A binder to the Legionella hemerythrin domain-containing protein must settle on a largely helical surface where oily and aromatic side chains lie among charged ones. The chemical problem is to cover the former without stranding the latter away from water. Every effect on binding here is a computational judgement of a modelled structure, not a measurement.

Target: MDIYDYLKKDHRKVSDLFKQFADAKTHERKKEIIDFLAQELLVHARSEQDTFYKLLESFNESKEEVLHGRKEHQDIEKQLKEVMNSMDSMADLEKKVQKLKEIVEHHVDEEESEIFDQAKDVLSEEDAYMIKEQMHDRKVQYYQNINI

Starting minibinder: RRRRASRRRRRRRRRARREQIRELLAKLWKLIQSASSEDRAKYLSYYLILEHYYDDLDNDRDPIEASVAIFERLKKWLRDDLGIDWLDDDDDDQ

In silico complex, binder last:
């Protein structure tokens, strides 16, 4: 498994959590799913920024698109705060989560198309494997530190 | 031949470990879905280590060095909370 398959797998997990949120029957279950989704989004974004994006920023070919990707991560974190501030109202929560989903899906679409294409132009297959190993390790570290 | 017998024993151990890990991943995933934020982060770190090991079983690799401490916590948790001993890594090549 390389970085591209690894990232797609993470994006699938996030998509499944948005589906679970939409399908959940109770306010309490929706709040549980949001807590899980927030953890997954934050760890994914930060571990990706520390590894895959940091590597791609070193190449002129991919630097501009990665800067855009980092800005979209900031927009995701900002909207996550809006979601967490709306947890007491089901209607407000659903509205804010729909907006979060749209921001995330836009980011995922750009990453899996443009960022991946630029990355494949500058990274070997071995580079893509090694950076996946680094991102995996970083995710594990972030999960450890969330509990401190 | 000794090399062929050794490779067969490694394949049997790897298959048994693969089955054990698949069952543990299913248990962990179930725990993750309903855990508190603190417990969920712990279970996700264990899930990631097992999933990575499951995906790369044919490589005969130890966990990445940064994950070693969490892997030891995972083994302790398996023993203490689920009553599961990690499969023995004893070398059958001797």
């Amino acid at each position: 498994m390389d970085i591209y398959d690894y990232l797609k797998k993470d994006h699938r997990k996030v998509s499944d959590l948005f589906k679970q949120f939409a399908d959940a029957k109770t306010h309490e279950r929706k709040k549980e799913i949001i807590d899980f989704l927030a953890q997954e989004l934050l760890v994914h974004a930060r571990s990706e920024q520390d590894t895959f994006y940091k590597l791609l920023e070193s190449f002129n070919e991919s630097k501009e698109e990665v800067l855009h990707g980092r800005k979209e991560h900031q927009d995701i974190e900002k909207q996550l705060k809006e979601v967490m501030n709306s947890m007491d109202s089901m209607a407000d929560l659903e509205k804010k989560v729909q907006k979060l989903k749209e921001i995330v899906e836009h980011h995922v679409d750009e990453e899996e198309s443009e960022i991946f294409d630029q990355a494949k132009d500058v990274l070997s297959e071995e580079d893509a494997y090694m950076i996946k190993e680094q991102m995996h390790d970083r995710k594990v570290q972030y999960y450890q530190n969330i509990n401190i | 031949r000794r090399r062929r017998a050794s490779r067969r024993r490694r394949r049997r151990r790897r298959r048994a470990r693969r089955e054990q890990i698949r069952e543990l991943l299913a248990k962990l995933w179930k725990l993750i879905q309903s855990a508190s934020s603190e417990d969920r982060a712990k279970y996700l770190s264990y899930y990631l280590i097992l999933e990575h090991y499951y995906d790369d079983l044919d490589n005969d690799r130890d966990p990445i060095e940064a994950s070693v401490a969490i892997f030891e916590r995972l083994k302790k948790w398996l023993r203490d909370d689920l009553g599961i001993d990690w499969l023995d890594d004893d070398d059958d090549d001797q």

Each round edits the best binder so far, called the parent.

## Round 1: E38->D and H52->Y

In binder helix 2, E38 grazes target N147, while H52 hydrogen-bonds to target E133 and packs against it and H136. Which way do these edits move binding?

Prediction: Downward, so the parent stays. No reliable pose emerges, and the blame cannot be assigned to either edit.

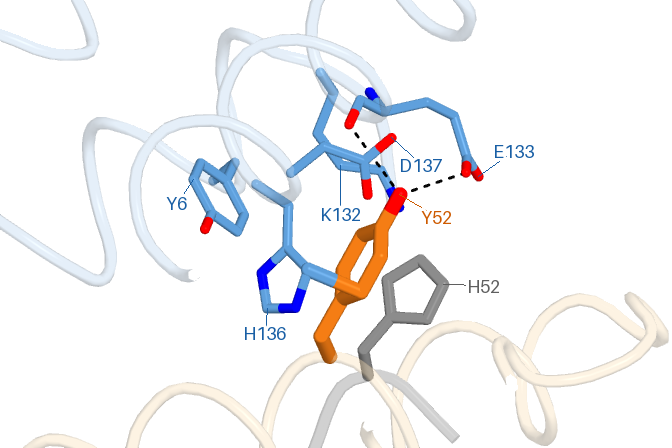
H52->Y near target K132, E133 and H136, with the old side chain gray, the new one orange and target residues blue. Each close-up shows one of several predicted models, with close polar atoms joined by dashes; the discussion ignores those that don't recur across predictions.

## Round 2: L44->M

Binder L44, in helix 2, rests against target F36 and Y143. Is the methionine variant predicted to bind more strongly?

Prediction: Yes, and it becomes the parent. M44 touches the same two rings; its flexible, sulfur-containing chain probably fits them more closely than branched leucine.

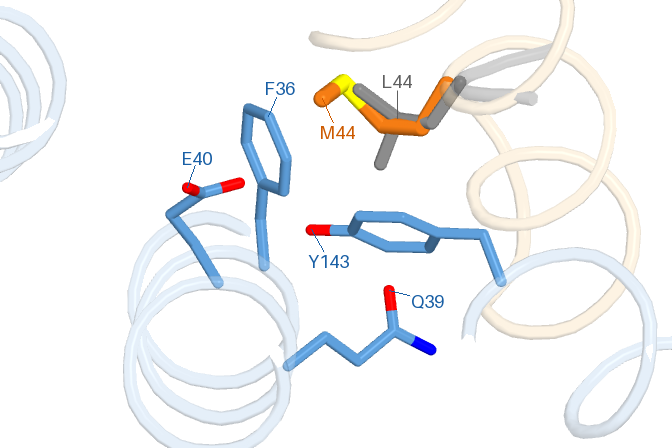
L44->M beside target F36 and Y143.

## Round 3: Q33->I

Binder Q33, in helix 1, touches target F36 and makes a backbone hydrogen bond with target R29. Would you expect isoleucine to destabilise the complex?

Prediction: No, the complex is likely stabilised, and the edit is kept. The hydrogen bond goes, but the isoleucine packs against target L17, I33 and F36. This oily patch seems to prefer hydrocarbon to an amide.

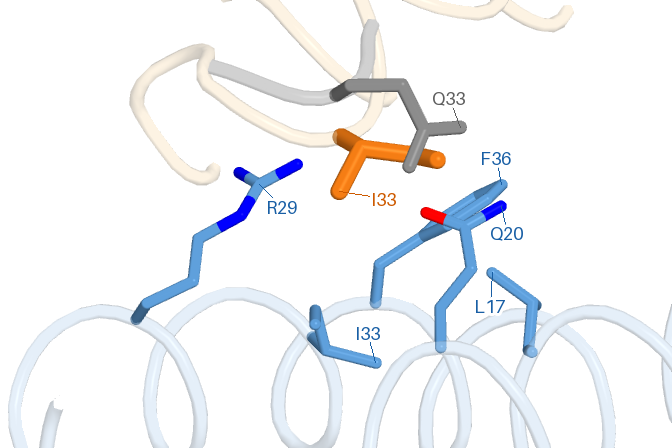
Q33->I among target L17, I33 and F36.

## Round 4: E38->T and A41->I

In binder helix 2, E38 has no lasting target contact and A41 touches target I146. Would these edits help or hurt?

Prediction: Hurt badly, and both are dropped. The model finds no dependable pose. Crowding at 41 is possible, as is helix strain from two beta-branched residues, but neither edit is isolated.

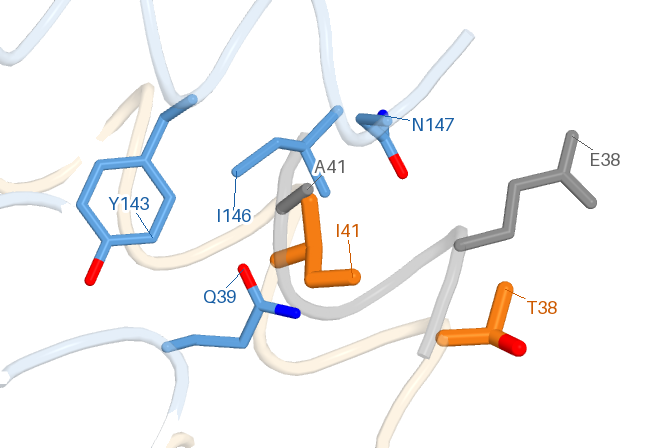
A41->I and E38->T near target Y143, I146 and N147.

## Round 5: A41->P

Binder A41 again starts against target I146. In which direction does proline shift binding?

Prediction: Neither, so alanine stays. P41 touches target Y143 as well as I146. Its compact ring may be tolerated because the position lies near the start of the helix, where proline disrupts less.

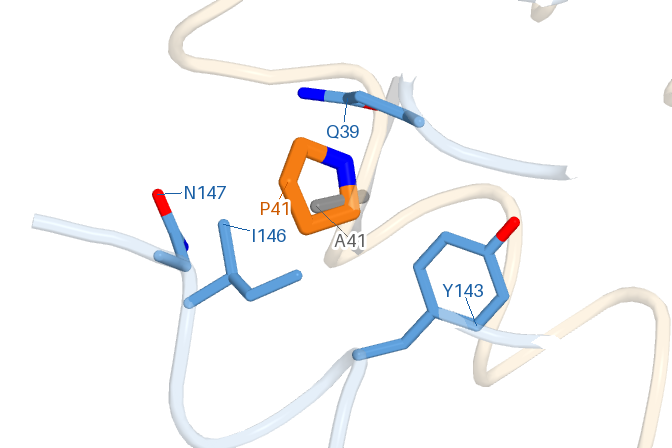
A41->P beside target Y143 and I146.

## Round 6: E38->K and M44->S

Binder E38 has no regular partner, while M44 lies against target F36 and Y143. Should this variant bind more strongly?

Prediction: No, it appears weaker and is discarded. K38 only brushes target N147. S44 keeps Y143 and hydrogen-bonds to target Q39, but loses F36, and binder I33 slips off target L17. Reduced nonpolar packing is a plausible cause, though the charge reversal could contribute.

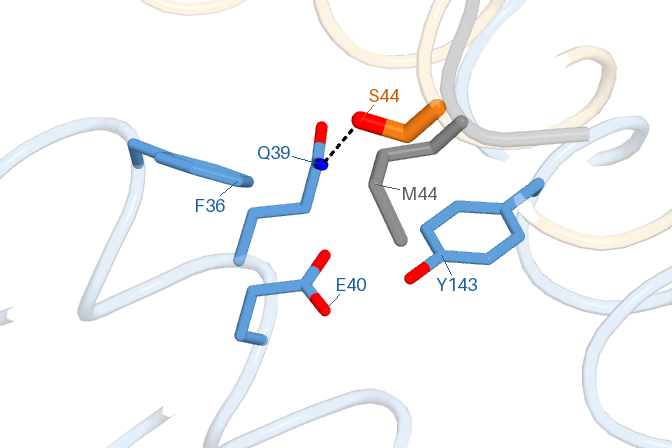
M44->S near target F36, Q39 and Y143.

## Round 7: I32->K

Binder I32, in helix 1, leans on target F36. Would lysine destabilise the complex?

Prediction: Yes, severely, so the parent stands. No credible pose remains to inspect. A long, charged side chain may be costly to bury beside the phenyl ring.

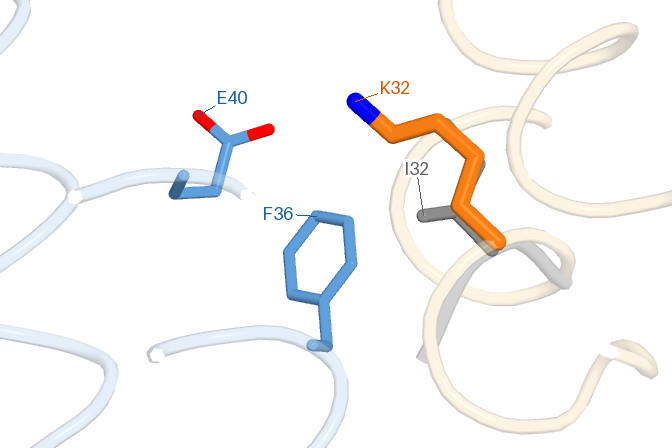
I32->K near target F36 and E40.

## Round 8: A41->M

Binder A41 offers just a methyl group to target I146. Does methionine help or hurt?

Prediction: It hurts and is set aside. M41 trades I146 for target Q39 and Y143, and binder E51 stops packing against target K9. With alanine and proline both accommodated, room here seems limited.

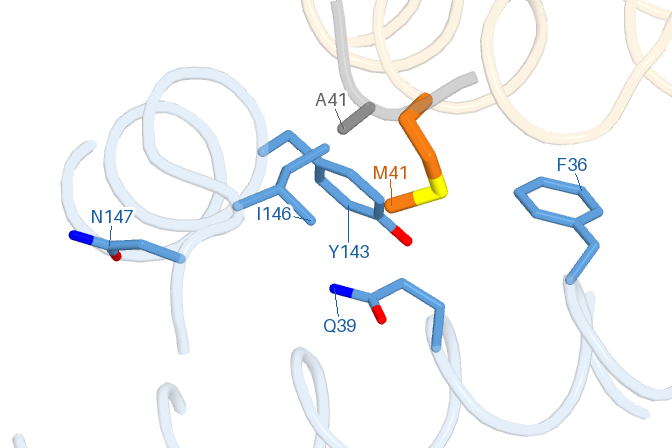
A41->M near target Q39, Y143 and I146.

## Round 9: I32->A and I64->D

Binder I32 contacts target F36, while I64, in a binder loop, has no persistent partner. Which way does binding go?

Prediction: Upward, and both edits carry forward. A32 still touches F36, and D64 makes no lasting contact. Binder W29 gains target E40 and binder R40 gains target Q39, though binder I49 leaves target V140. A smaller residue may let the helices settle closer, or aspartate may suit an exposed loop; the pairing prevents crediting either.

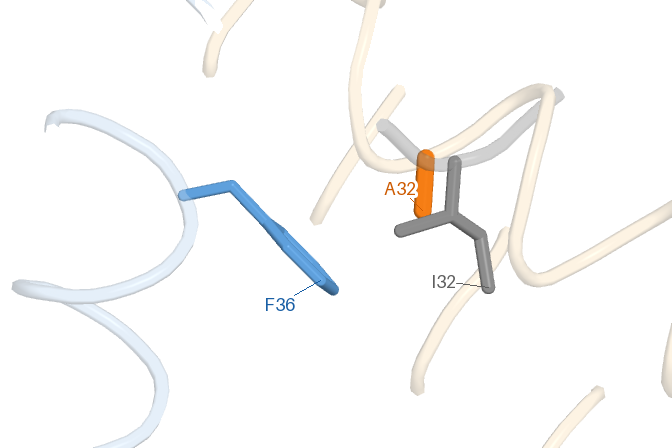
I32->A beside target F36.

## Round 10: S37->M

Binder S37, early in helix 2, skims target I148. Is methionine expected to strengthen binding?

Prediction: No, binding appears comparable, and serine remains. M37 reaches target I146, but a contact with this terminal loop may be too mobile to add much.

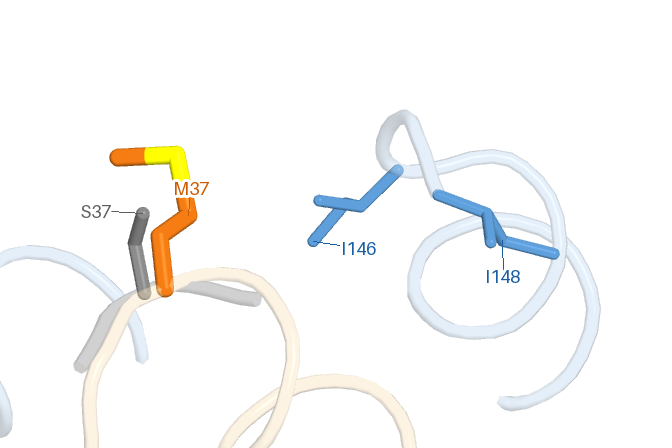
S37->M near target I146 and I148.

## Round 11: R40->I and R61->K

Binder R40, in helix 2, forms a salt bridge with target D35 and lies against target F36 and Q39. Binder loop residue R61 sits near the like-charged target K132. Would these edits destabilise the complex?

Prediction: Yes, probably, and neither is kept. I40 preserves the packing but cannot pair with D35, while K61 has no stable partner. The lost bridge is a reasonable suspect, although the edits are not tested separately.

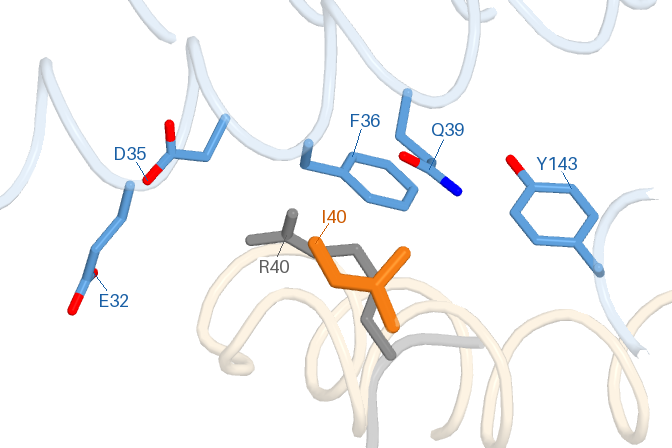
R40->I beside target D35, F36 and Q39.

## Round 12: D55->E

Binder D55, in helix 2, touches target M1. Would glutamate help or hurt?

Prediction: Neither, really, so the parent is unchanged. E55 hydrogen-bonds to the M1 backbone and forms a salt bridge with target K132, but also approaches negative target E133. Attraction and repulsion may cancel.

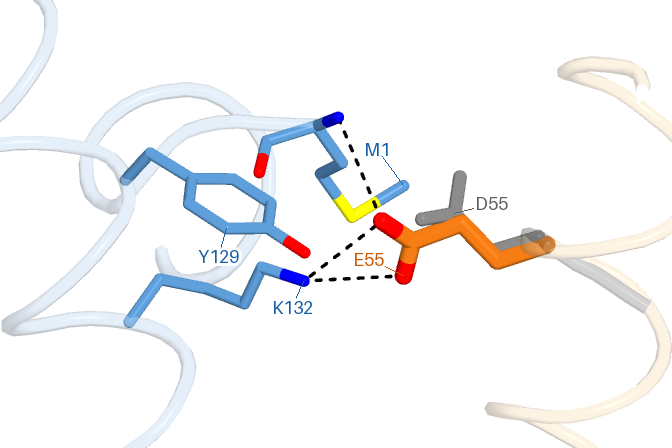
D55->E near target M1 and K132.

## Round 13: H52->Y

Binder H52 packs against target E133 and H136 and hydrogen-bonds to E133. Where does this edit alone take binding?

Prediction: Downward, so histidine stays. Y52 packs against target K132, E133 and H136 but lacks the hydrogen bond. The smaller imidazole probably places its donor better for the carboxylate.

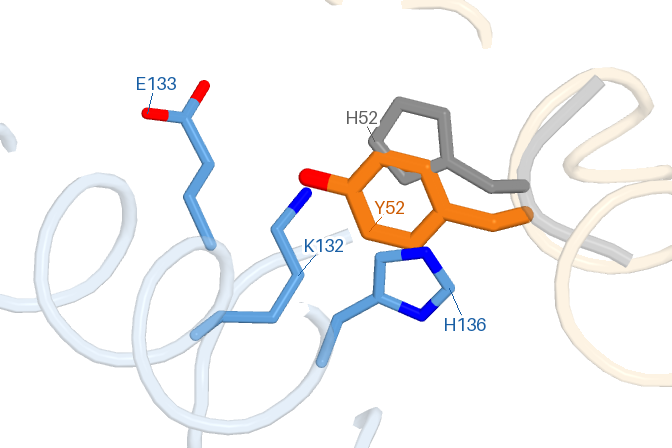
H52->Y beside target K132, E133 and H136.

## Round 14: L48->N

Binder L48, in helix 2, nestles against target K139, V140 and Y143. Is the asparagine variant predicted to bind more strongly?

Prediction: No, about equally, and leucine is retained. N48 gives up that packing for a hydrogen bond to K139. Binder S45 and I49 pick up target Y143 and V140, which may compensate.

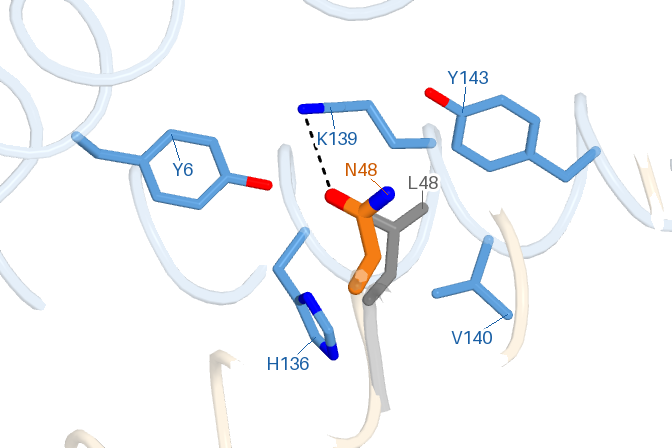
L48->N near target K139, V140 and Y143.

## Round 15: R7->S

Binder R7, in helix 1, makes no sustained contact with the target. Would serine destabilise the complex?

Prediction: No, stability likely stays the same, and the edit is not adopted. S7 also lacks a partner, as expected for a position away from the interface.

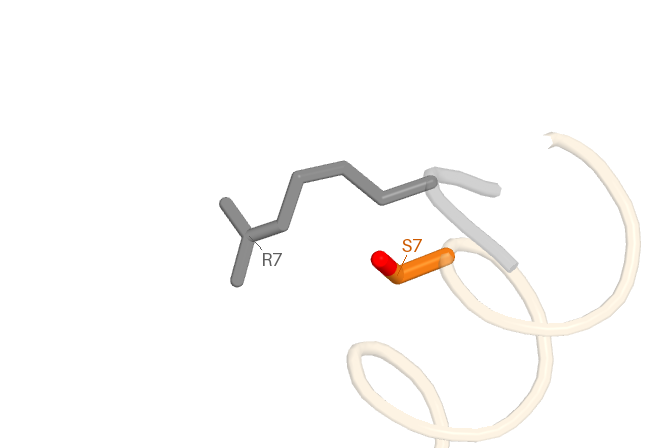
R7->S, with no target residue close enough to draw.

## What this target wants

The best design, from round 9, carries I32->A, Q33->I, L44->M and I64->D, and is predicted to bind far better than the start.

Final minibinder: RRRRASRRRRRRRRRARREQIRELLAKLWKLAISASSEDRAKYMSYYLILEHYYDDLDNDRDPDEASVAIFERLKKWLRDDLGIDWLDDDDDDQ

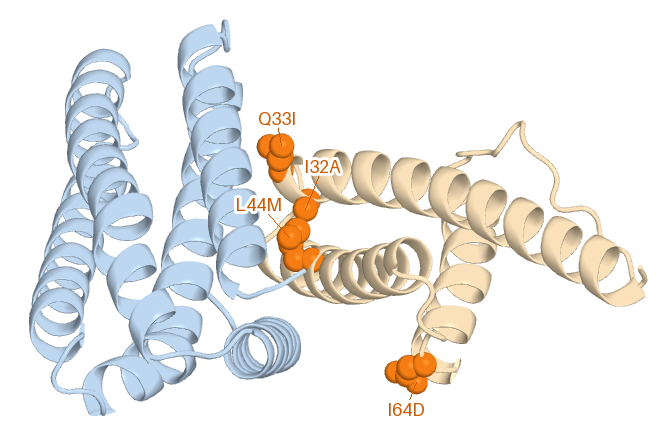
The final complex, with the target pale blue, the binder pale orange and side chains that differ from the start as orange spheres.

The predictions favor a nonpolar cluster around target F36: binder W29 and A32, isoleucine at 33 reaching target L17 and I33, and methionine at 44 also meeting target Y143. Binder position 41 appears to need a compact side chain, while 48 accepts leucine or asparagine.

Around that core, they favor matched polar partners, notably binder H52 with target E133 and, less certainly, binder R40 with target D35. Binder E51 pairs with target K9 and K13, though it is never edited.

They argue against lysine at binder position 32, methionine at 41 and tyrosine at 52 and, from a paired edit only, serine at 44. Extra contacts at 37 or 55 bring no predicted gain.